Client: The target is a GRAM domain-containing protein from Sporomusaceae: MYQFPLEESERILRKSLASMTTEGDSFNGAIYLTNERIVFVGYLLEITNKYLEEVPLEHIEAIAPATSLWLIPNAIVLKTIRGRSLKFVVGGRDAWLNEIKLQQRNIGVR

The starting antibody Fv, numbered sequentially along each chain, is: VH: QVQLQQSAAELARPGASVKMSCKASGYISISIYIHWVKQRPGQGLEWIGYILPLLDKIEYNQNFKDKTTLTADKSSSTAYMQLNSLTSEDSAVYYCARIDWDGRTRYWGQGTLVTVSA VL: DIVLTQSPASLAVSLGQRATISCRASESVTYKRVNLFNWFQQTPGQPPKLLIYGASRLKSGVPARFSGSGSGTDFSLNIHPMEEDDTAMYFCQQDVQNRLTFGGGTKLEIK

Predicted structure:
């Protein structure tokens, strides 16, 4: 399992192996939901560098279910306020989607 | 701790090209935008463009599209900017800047001075 | 692109008093309650230094006498009490869709 630095009051709420697609490129790794953000940590095939993608929960403009190859309902698409689109293939897709939406509401109440 | 280290000052003749570097230390992220900004002596700040190094995604300010070329080396976390067809109006300090999604880690390099003289 | 109009261009403030710098955007830089708007300080010969991000959030290590406020198109930077070290140029900046624009700057000095 890959690691990334947590903020002082931040805690991991959910994690899974996943793949991420953005800008036509795909990465294997792990997706994390924290009380503050979505984090994806990916593998680097070239040199031992780790890639970290992060989206603060408040920067999520839209999130919706999606399909992977052959219309398999195992993906989530996330669009950010900065115009990026991220697609995650992850087990338990509906549970991920529901928990992310729950945490968005929690951030909004604060 | 993220730091941006820029390459040394350049002295060049009109019509030449220069290529400067911006090396990021800390961690590599596919969402890290490396922006380039021009500042002429006593003047304000002009945005040149950005590159997302891992994805080779590049966007230019229209005013700089024909003047500059942005590239990156994914393995060394280094972004590059080349200035072409130099004139005296290109004499300035050029900064790279990193902008993260949470806004807490925006950092500037120390600047690269470019001086164009006959 | 979004034009930032910063005022005043120059400001002299007595030690211990309040300095207020304003910045107006030609269109909203607030998106779903996120302010894509920052304040920078620049001393001569140095790169810009981030003071305030998200319009009102203080960058770690910046003294509490700095504060930011505003949303949408109207933003302010306040410095109270004014100290000698605060003599510098100040710039507002927006990054909507990662296309940066900057205010024209405010020269702040001790009266």
């Amino acid at each position: 399992m890959y690691q990334f630095p947590l903020e002082e009051s931040e805690r991991i709420l959910r994690k899974s192996l996943a793949s991420m697609t953005t800008e036509g490129d795909s990465f294997n790794g792990a997706i994390y939901l924290t009380n503050e953000r979505i984090v994806f940590v990916g593998y680097l095939l070239e040199i031992t560098n780790k890639y970290l993608e992060e989206v603060p929960l408040e920067h999520i403009e839209a999130i919706a279910p999606a399909t992977s190859l052959w219309l398999i309902p195992n993906a989530i698409v996330l669009k950010t306020i900065r115009g990026r689109s991220l697609k995650f293939v992850v087990g338990g897709r509906d549970a991920w989607l529901n928990e992310i939406k729950l945490q968005q509401r929690n951030i909004g109440v604060r | 701790q993220v730091q941006l280290q820029q390459s040394a000052a350049e002295l060049a003749r009109p019509g030449a090209s220069v290529k400067m570097s911006c090396k990021a230390s800390g961690y590599i992220s596919i969402s890290i935008y490396i922006h380039w900004v021009k500042q002429r002596p006593g003047q304000g700040l002009e945005w040149i463009g950005y590159i997302l190094p891992l994805l080779d995604k590049i966007e230019y300010n229209q005013n700089f599209k024909d003047k500059t070329t942005l590239t990156a080396d994914k393995s060394s976390s280094t972004a590059y900017m080349q200035l072409n067809s130099l004139t005296s109006e290109d004499s300035a300090v050029y900064y790279c800047a990193r902008i993260d999604w949470d806004g807490r880690t925006r950092y500037w390099g120390q600047g690269t001075l470019v001086t164009v003289s006959a | 692109d979004i034009v930032l109009t910063q005022s005043p261009a120059s400001l002299a403030v007595s030690l211990g008093q309040r300095a207020t710098i304003s910045c107006r955007a030609s269109e909203s830089v607030t998106y779903k309650r996120v302010n894509l708007f920052n304040w920078f300080q620049q001393t001569p010969g140095q790169p810009p230094k981030l003071l305030i991000y998200g319009a009102s959030r203080l960058k770690s290590g910046v003294p509490a006498r700095f504060s930011g406020s505003g949303s949408g198109t109207d933003f302010s930077l306040n410095i109270h009490p004014m100290e000698e070290d605060d003599t510098a140029m100040y710039f507002c900046q927006q990054d909507v869709q990662n296309r940066l624009t900057f205010g024209g700057g405010t020269k702040l000095e001790i009266k």

Consultant: All structures and binding changes here are computed predictions, unconfirmed by measurement.

Client: What do heavy I30G and Y33D do?

Consultant: They are predicted to be neutral, so the parent sequence stays. Glycine gives up heavy Ile30's packing against target Met20, Phe27, Tyr51 and Glu53, while heavy position 33 has no stable contact either way. The pose shifts, and new heavy Trp101 contacts may compensate.

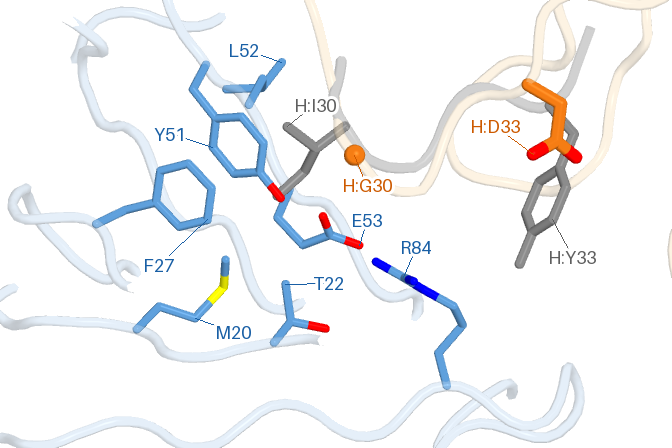
Heavy I30G and Y33D, with old side chains gray, new ones orange, and target residues including Phe27 and Tyr51 blue. Each close-up shows one of several predicted models, with close polar atoms joined by dashes; the text goes by what most predictions agree on, which may be fewer bonds.

Client: And heavy S29G with D102Y?

Consultant: This mutant outperforms in silico and becomes the parent sequence. Heavy Asp102 sat near target Glu54, whereas tyrosine rests against target Pro56 and Glu58. Less repulsion and added packing plausibly outweigh losing heavy Ser29's hydrogen bond to the target Leu52 backbone.

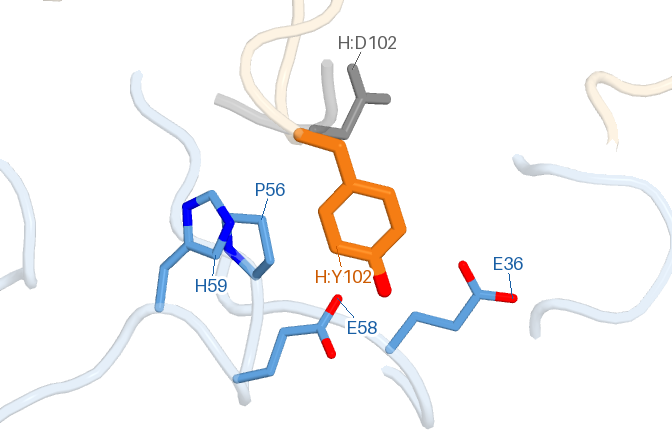
Heavy D102Y with target Pro56 and Glu58.

Client: What about heavy R106K with light R33N?

Consultant: The prediction is neutral, and neither is kept. Lysine preserves the salt bridge to target Glu7, and light Arg33 had only grazed the target.

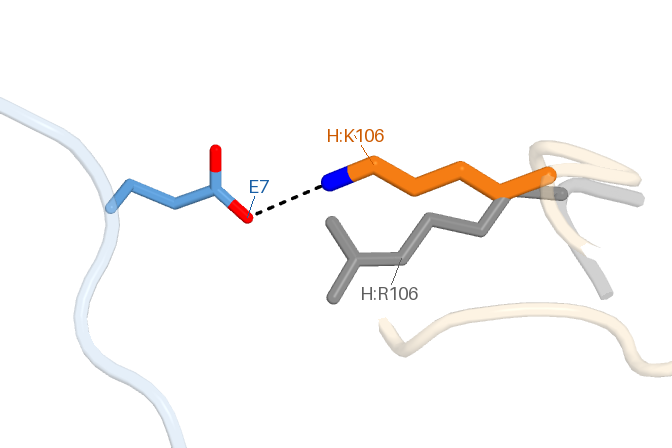
Heavy R106K with target Glu7.

Client: Heavy I32L with light N98G?

Consultant: They come out level and are left behind. Either heavy side chain just brushes target Leu52. Light Asn98's hydrogen bond to target Arg82 disappears, perhaps offset by one from the heavy Trp101 backbone.

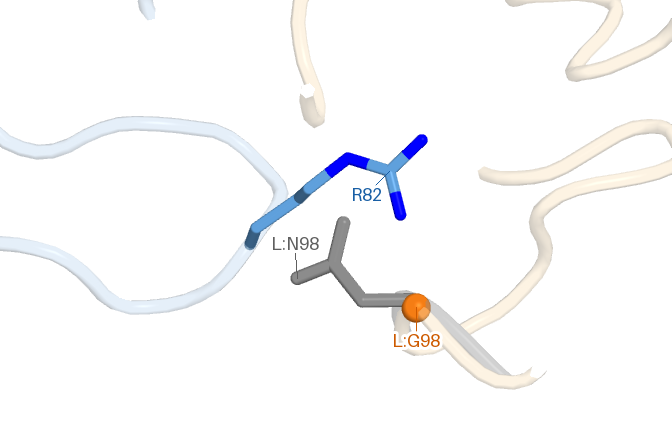
Light N98G with target Arg82.

Client: How do heavy G26A and Y27P fare with light V34F?

Consultant: They are predicted to impair binding and are dropped. Heavy Tyr27 lay against target Gln3, Phe4 and Pro5, and light Val34 against target Glu58, His59 and Ile81. The mutant cannot be placed reliably, so its contacts offer no explanation.

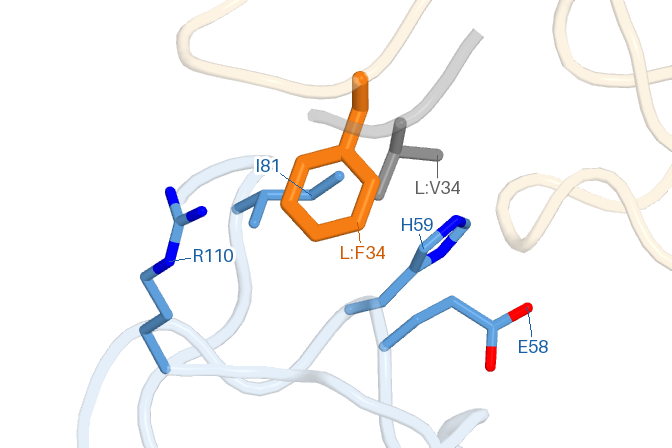
Light V34F with target Glu58, His59 and Ile81.

Client: Heavy I30L and S31Y?

Consultant: Predicted binding holds steady, so the parent sequence stands. Leucine loosens the contact with target Tyr51, while the new tyrosine covers target Thr22, Phe27 and Tyr51, apparently an even trade.

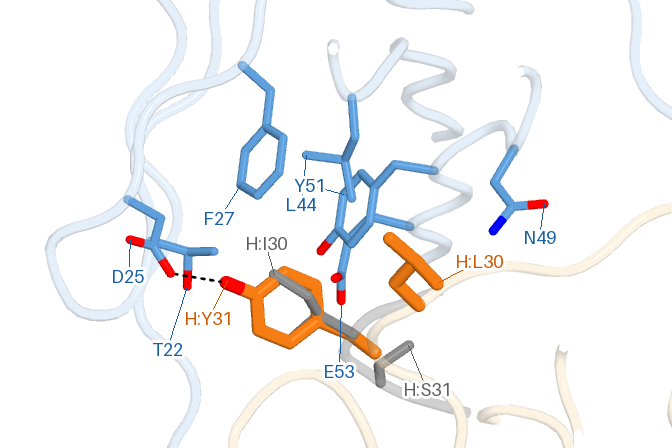
Heavy I30L and S31Y with target Thr22, Phe27 and Tyr51, the old binder overlaid on the new pose.

Client: Heavy Y27V with light V34E and S60L?

Consultant: This mutant underperforms in silico and is set aside. Its pose is uncertain. Glutamate in place of light Val34 might be repelled by target Glu58, but heavy Tyr27's ring is also gone, as is light Ser60 near target Glu8.

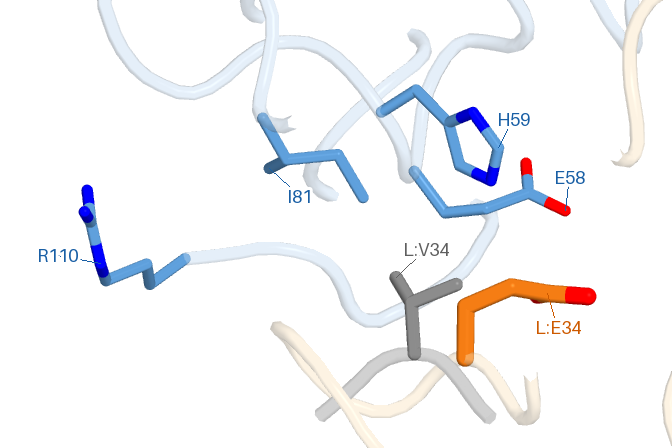
Light V34E with target Glu58, His59 and Ile81.

Client: What happens with heavy Y27S and W101L plus light D95E?

Consultant: The swaps are predicted to be neutral and are not retained. Heavy Ser27 loses the tyrosine's packing, and heavy Leu101 trades the tryptophan's partners for target Arg82. Light Glu95 keeps the salt bridge to that arginine and also lies against it, possibly balancing the losses.

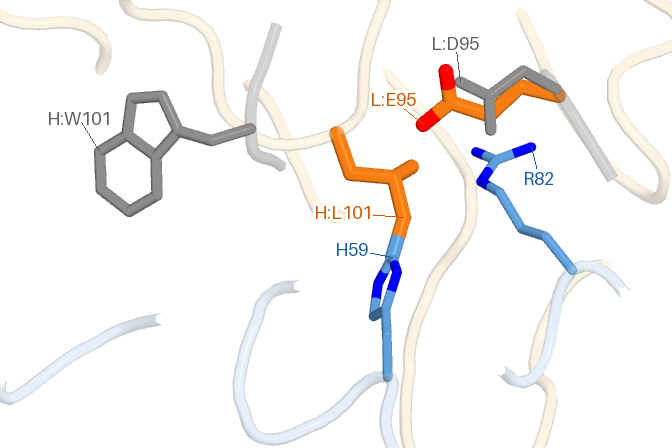
Heavy W101L and light D95E with target His59 and Arg82, the old binder overlaid on the new pose.

Client: Heavy I30R with light D95N?

Consultant: The pair is predicted to strengthen binding and joins the parent sequence. Where isoleucine leaned on target Tyr51, heavy Arg30 forms salt bridges with target Glu23 and Asp25, despite nearby target Arg84. Light Asn95 loses the salt bridge to target Arg82 but keeps its backbone hydrogen bond. Matching the acidic patch may help, though neither swap is tested alone.

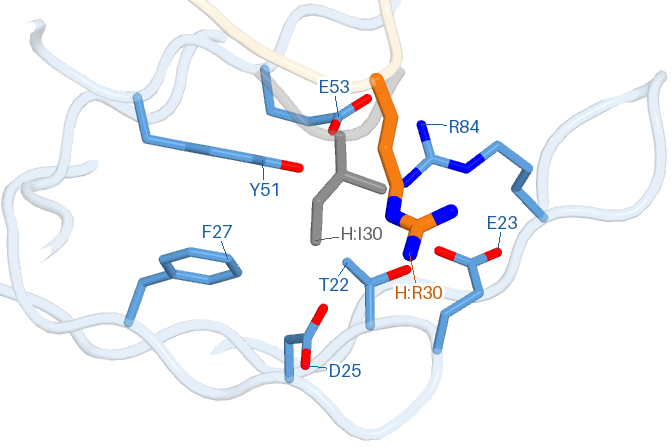
Heavy I30R with target Glu23, Asp25 and Arg84.

Client: Heavy L54Y and W101P with light L36F?

Consultant: These come out ahead in the prediction and are carried forward. Both leucines made only glancing contact. Now heavy Tyr54 hydrogen-bonds to target Asp25 and meets target Tyr51, while light Phe36 nestles against target His59, Ile81 and Arg82. The larger rings seem to fill gaps, outweighing heavy Pro101's near loss of contact with target Arg82.

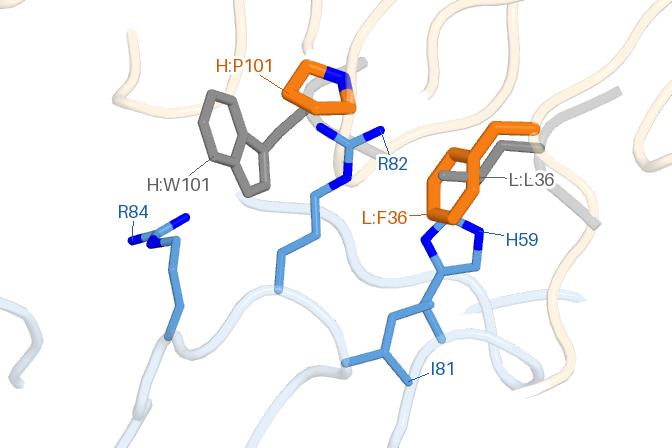
Heavy W101P and light L36F with target His59, Ile81 and Arg82.

Client: What about heavy Y27N, I28V and R104K?

Consultant: They are predicted to be strongly deleterious and are discarded. Heavy Tyr27 bonded to the target Gln3 backbone and packed against target Pro5, Lys50 and Leu52; asparagine only skims the surface. Heavy Val28 lacks the earlier backbone bonds to target Lys50 and Leu52, and heavy Lys104 loses the salt bridge to target Glu36. Several anchors appear to loosen together.

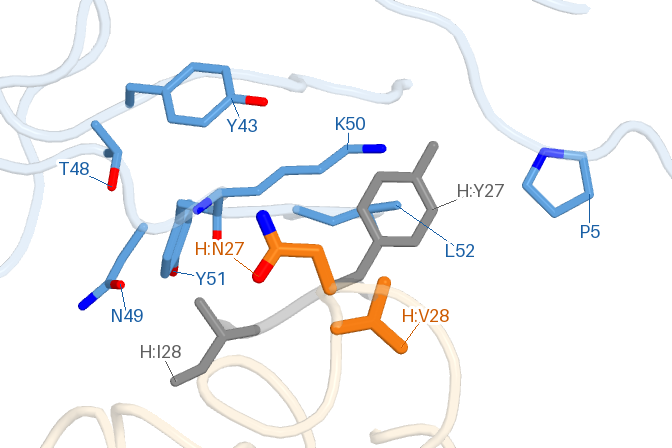
Heavy Y27N and I28V with target Pro5, Lys50 and Leu52.

Client: Light F36V and S60A?

Consultant: This mutant comes out behind in the prediction, leaving the parent sequence unchanged. Valine seems too short to replace the ring against target His59, Ile81 and Arg82, and alanine lacks the hydroxyl that bonded to target Ser9. Either loss could matter.

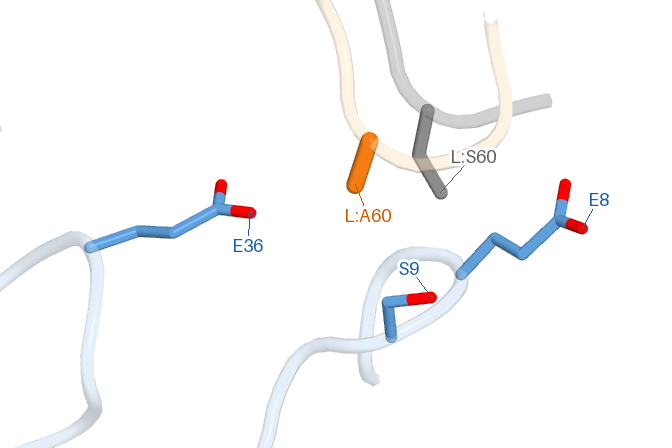
Light S60A with target Glu8, Ser9 and Glu36.

Client: Heavy G26E, Y54K and Y102G?

Consultant: They are predicted to weaken binding greatly, so none is kept. Heavy Gly26's backbone bond to target Lys50 goes, along with heavy Tyr54's hold on target Asp25 and Tyr51 and heavy Tyr102's packing against target Thr80 and Arg82. The pose also shifts, and no single swap can be blamed.

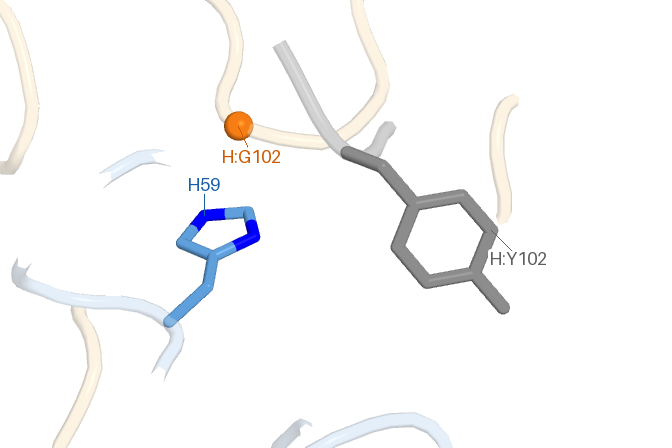
Heavy Y102G with target His59, the old binder overlaid on the new pose.

Client: Light R33H and V96I?

Consultant: The mutant ties in silico and is not adopted. Histidine removes a positive charge near target Arg110, without evident benefit. Light Ile96 still bonds to target Arg82 through its backbone, although light Asn95 no longer does.

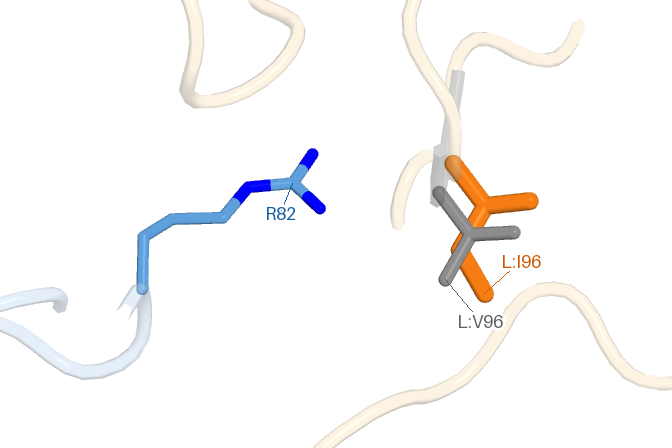
Light V96I with target Arg82.

Client: Heavy R30P and R104Y with light V96Y?

Consultant: The combination is predicted to be deleterious and is dropped. The heavy swaps remove salt bridges to target Asp25 and Glu36, and light Tyr96 loses the backbone bond to target Arg82. New packing by both heavy residues, plus heavy Tyr104's hydrogen bond to target Glu36, apparently cannot compensate.

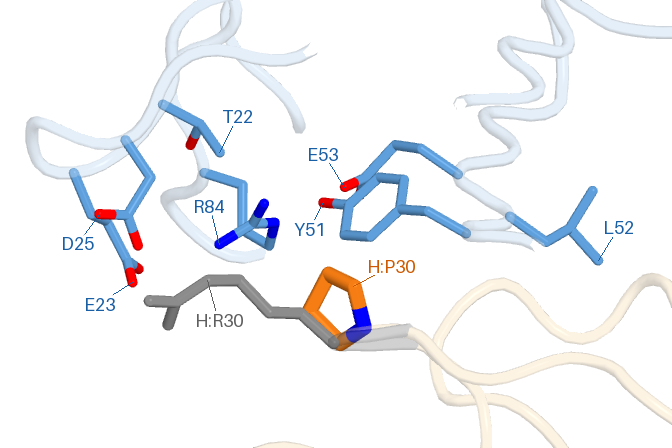
Heavy R30P with target Asp25, Tyr51 and Glu53.

Client: Heavy Y27H and R106I with light K32A?

Consultant: This mutant falls far behind in the prediction, and the parent sequence stays. Heavy Arg106 paired with target Glu7 and Glu54, and light Lys32 with target Glu61. Removing those charges while altering heavy Tyr27 is a plausible cause, but there is no dependable pose to check.

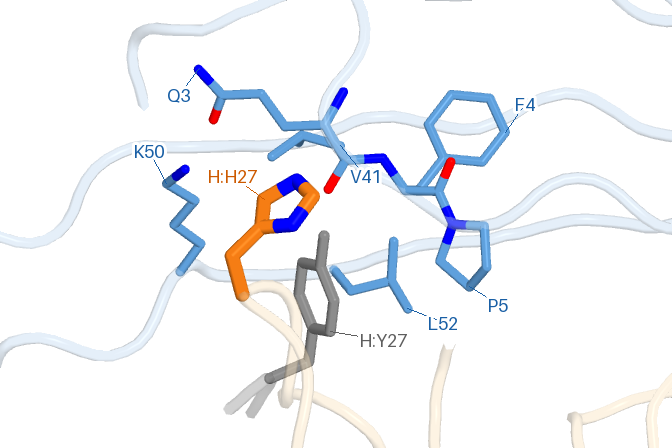
Heavy Y27H with target Gln3, Pro5 and Leu52, the mutant overlaid on the earlier pose.

Client: Light R57K and Q97Y?

Consultant: No real change is predicted, and neither is kept. Lysine maintains the salt bridge to target Glu58, while tyrosine, like glutamine before it, hardly reaches target Arg82.

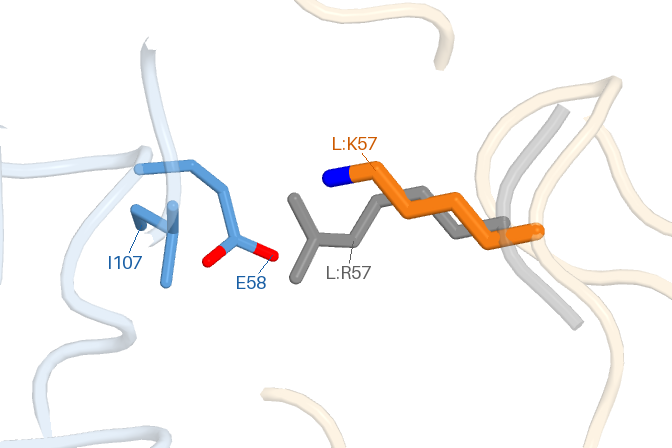
Light R57K with target Glu58 and Ile107.

Client: Which design is best overall?

Consultant: The one carrying heavy S29G, I30R, L54Y, W101P and D102Y with light L36F and D95N. It far outperforms the start in silico, with a confidently modelled interface: VH: QVQLQQSAAELARPGASVKMSCKASGYIGRSIYIHWVKQRPGQGLEWIGYILPYLDKIEYNQNFKDKTTLTADKSSSTAYMQLNSLTSEDSAVYYCARIDPYGRTRYWGQGTLVTVSA VL: DIVLTQSPASLAVSLGQRATISCRASESVTYKRVNFFNWFQQTPGQPPKLLIYGASRLKSGVPARFSGSGSGTDFSLNIHPMEEDDTAMYFCQQNVQNRLTFGGGTKLEIK

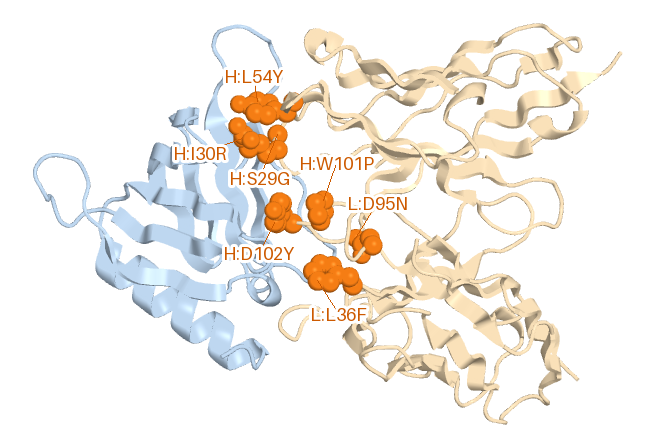
The final complex, with the target pale blue, the binder pale orange, and side chains changed from the start as orange spheres.

Client: What does this target want from a binder?

Consultant: The predictions favor positive side chains facing its acidic residues: heavy Arg30 at target Asp25, heavy Arg104 at target Glu36, heavy Arg98 and Arg106 at target Glu54, light Lys32 at target Glu61, and light Arg57 at target Glu58. Lysine appears acceptable at heavy 106 and light 57.

They also favor aromatic rings at heavy 27 near target Pro5, heavy 54 against target Tyr51, and heavy 102 and light 36 around target Arg82, with compact light Val34 beside target Ile81. Backbone hydrogen bonds tie heavy 26 and 28 to the target stretch from Lys50 to Leu52, and light 95 and 96 to target Arg82.

They argue against placing an acid near target Glu54 or Glu58, removing several salt bridges together, or shrinking those rings, although serine at heavy 27 is tolerated in an earlier parent sequence. Because the swaps come in groups, each preference remains an inference.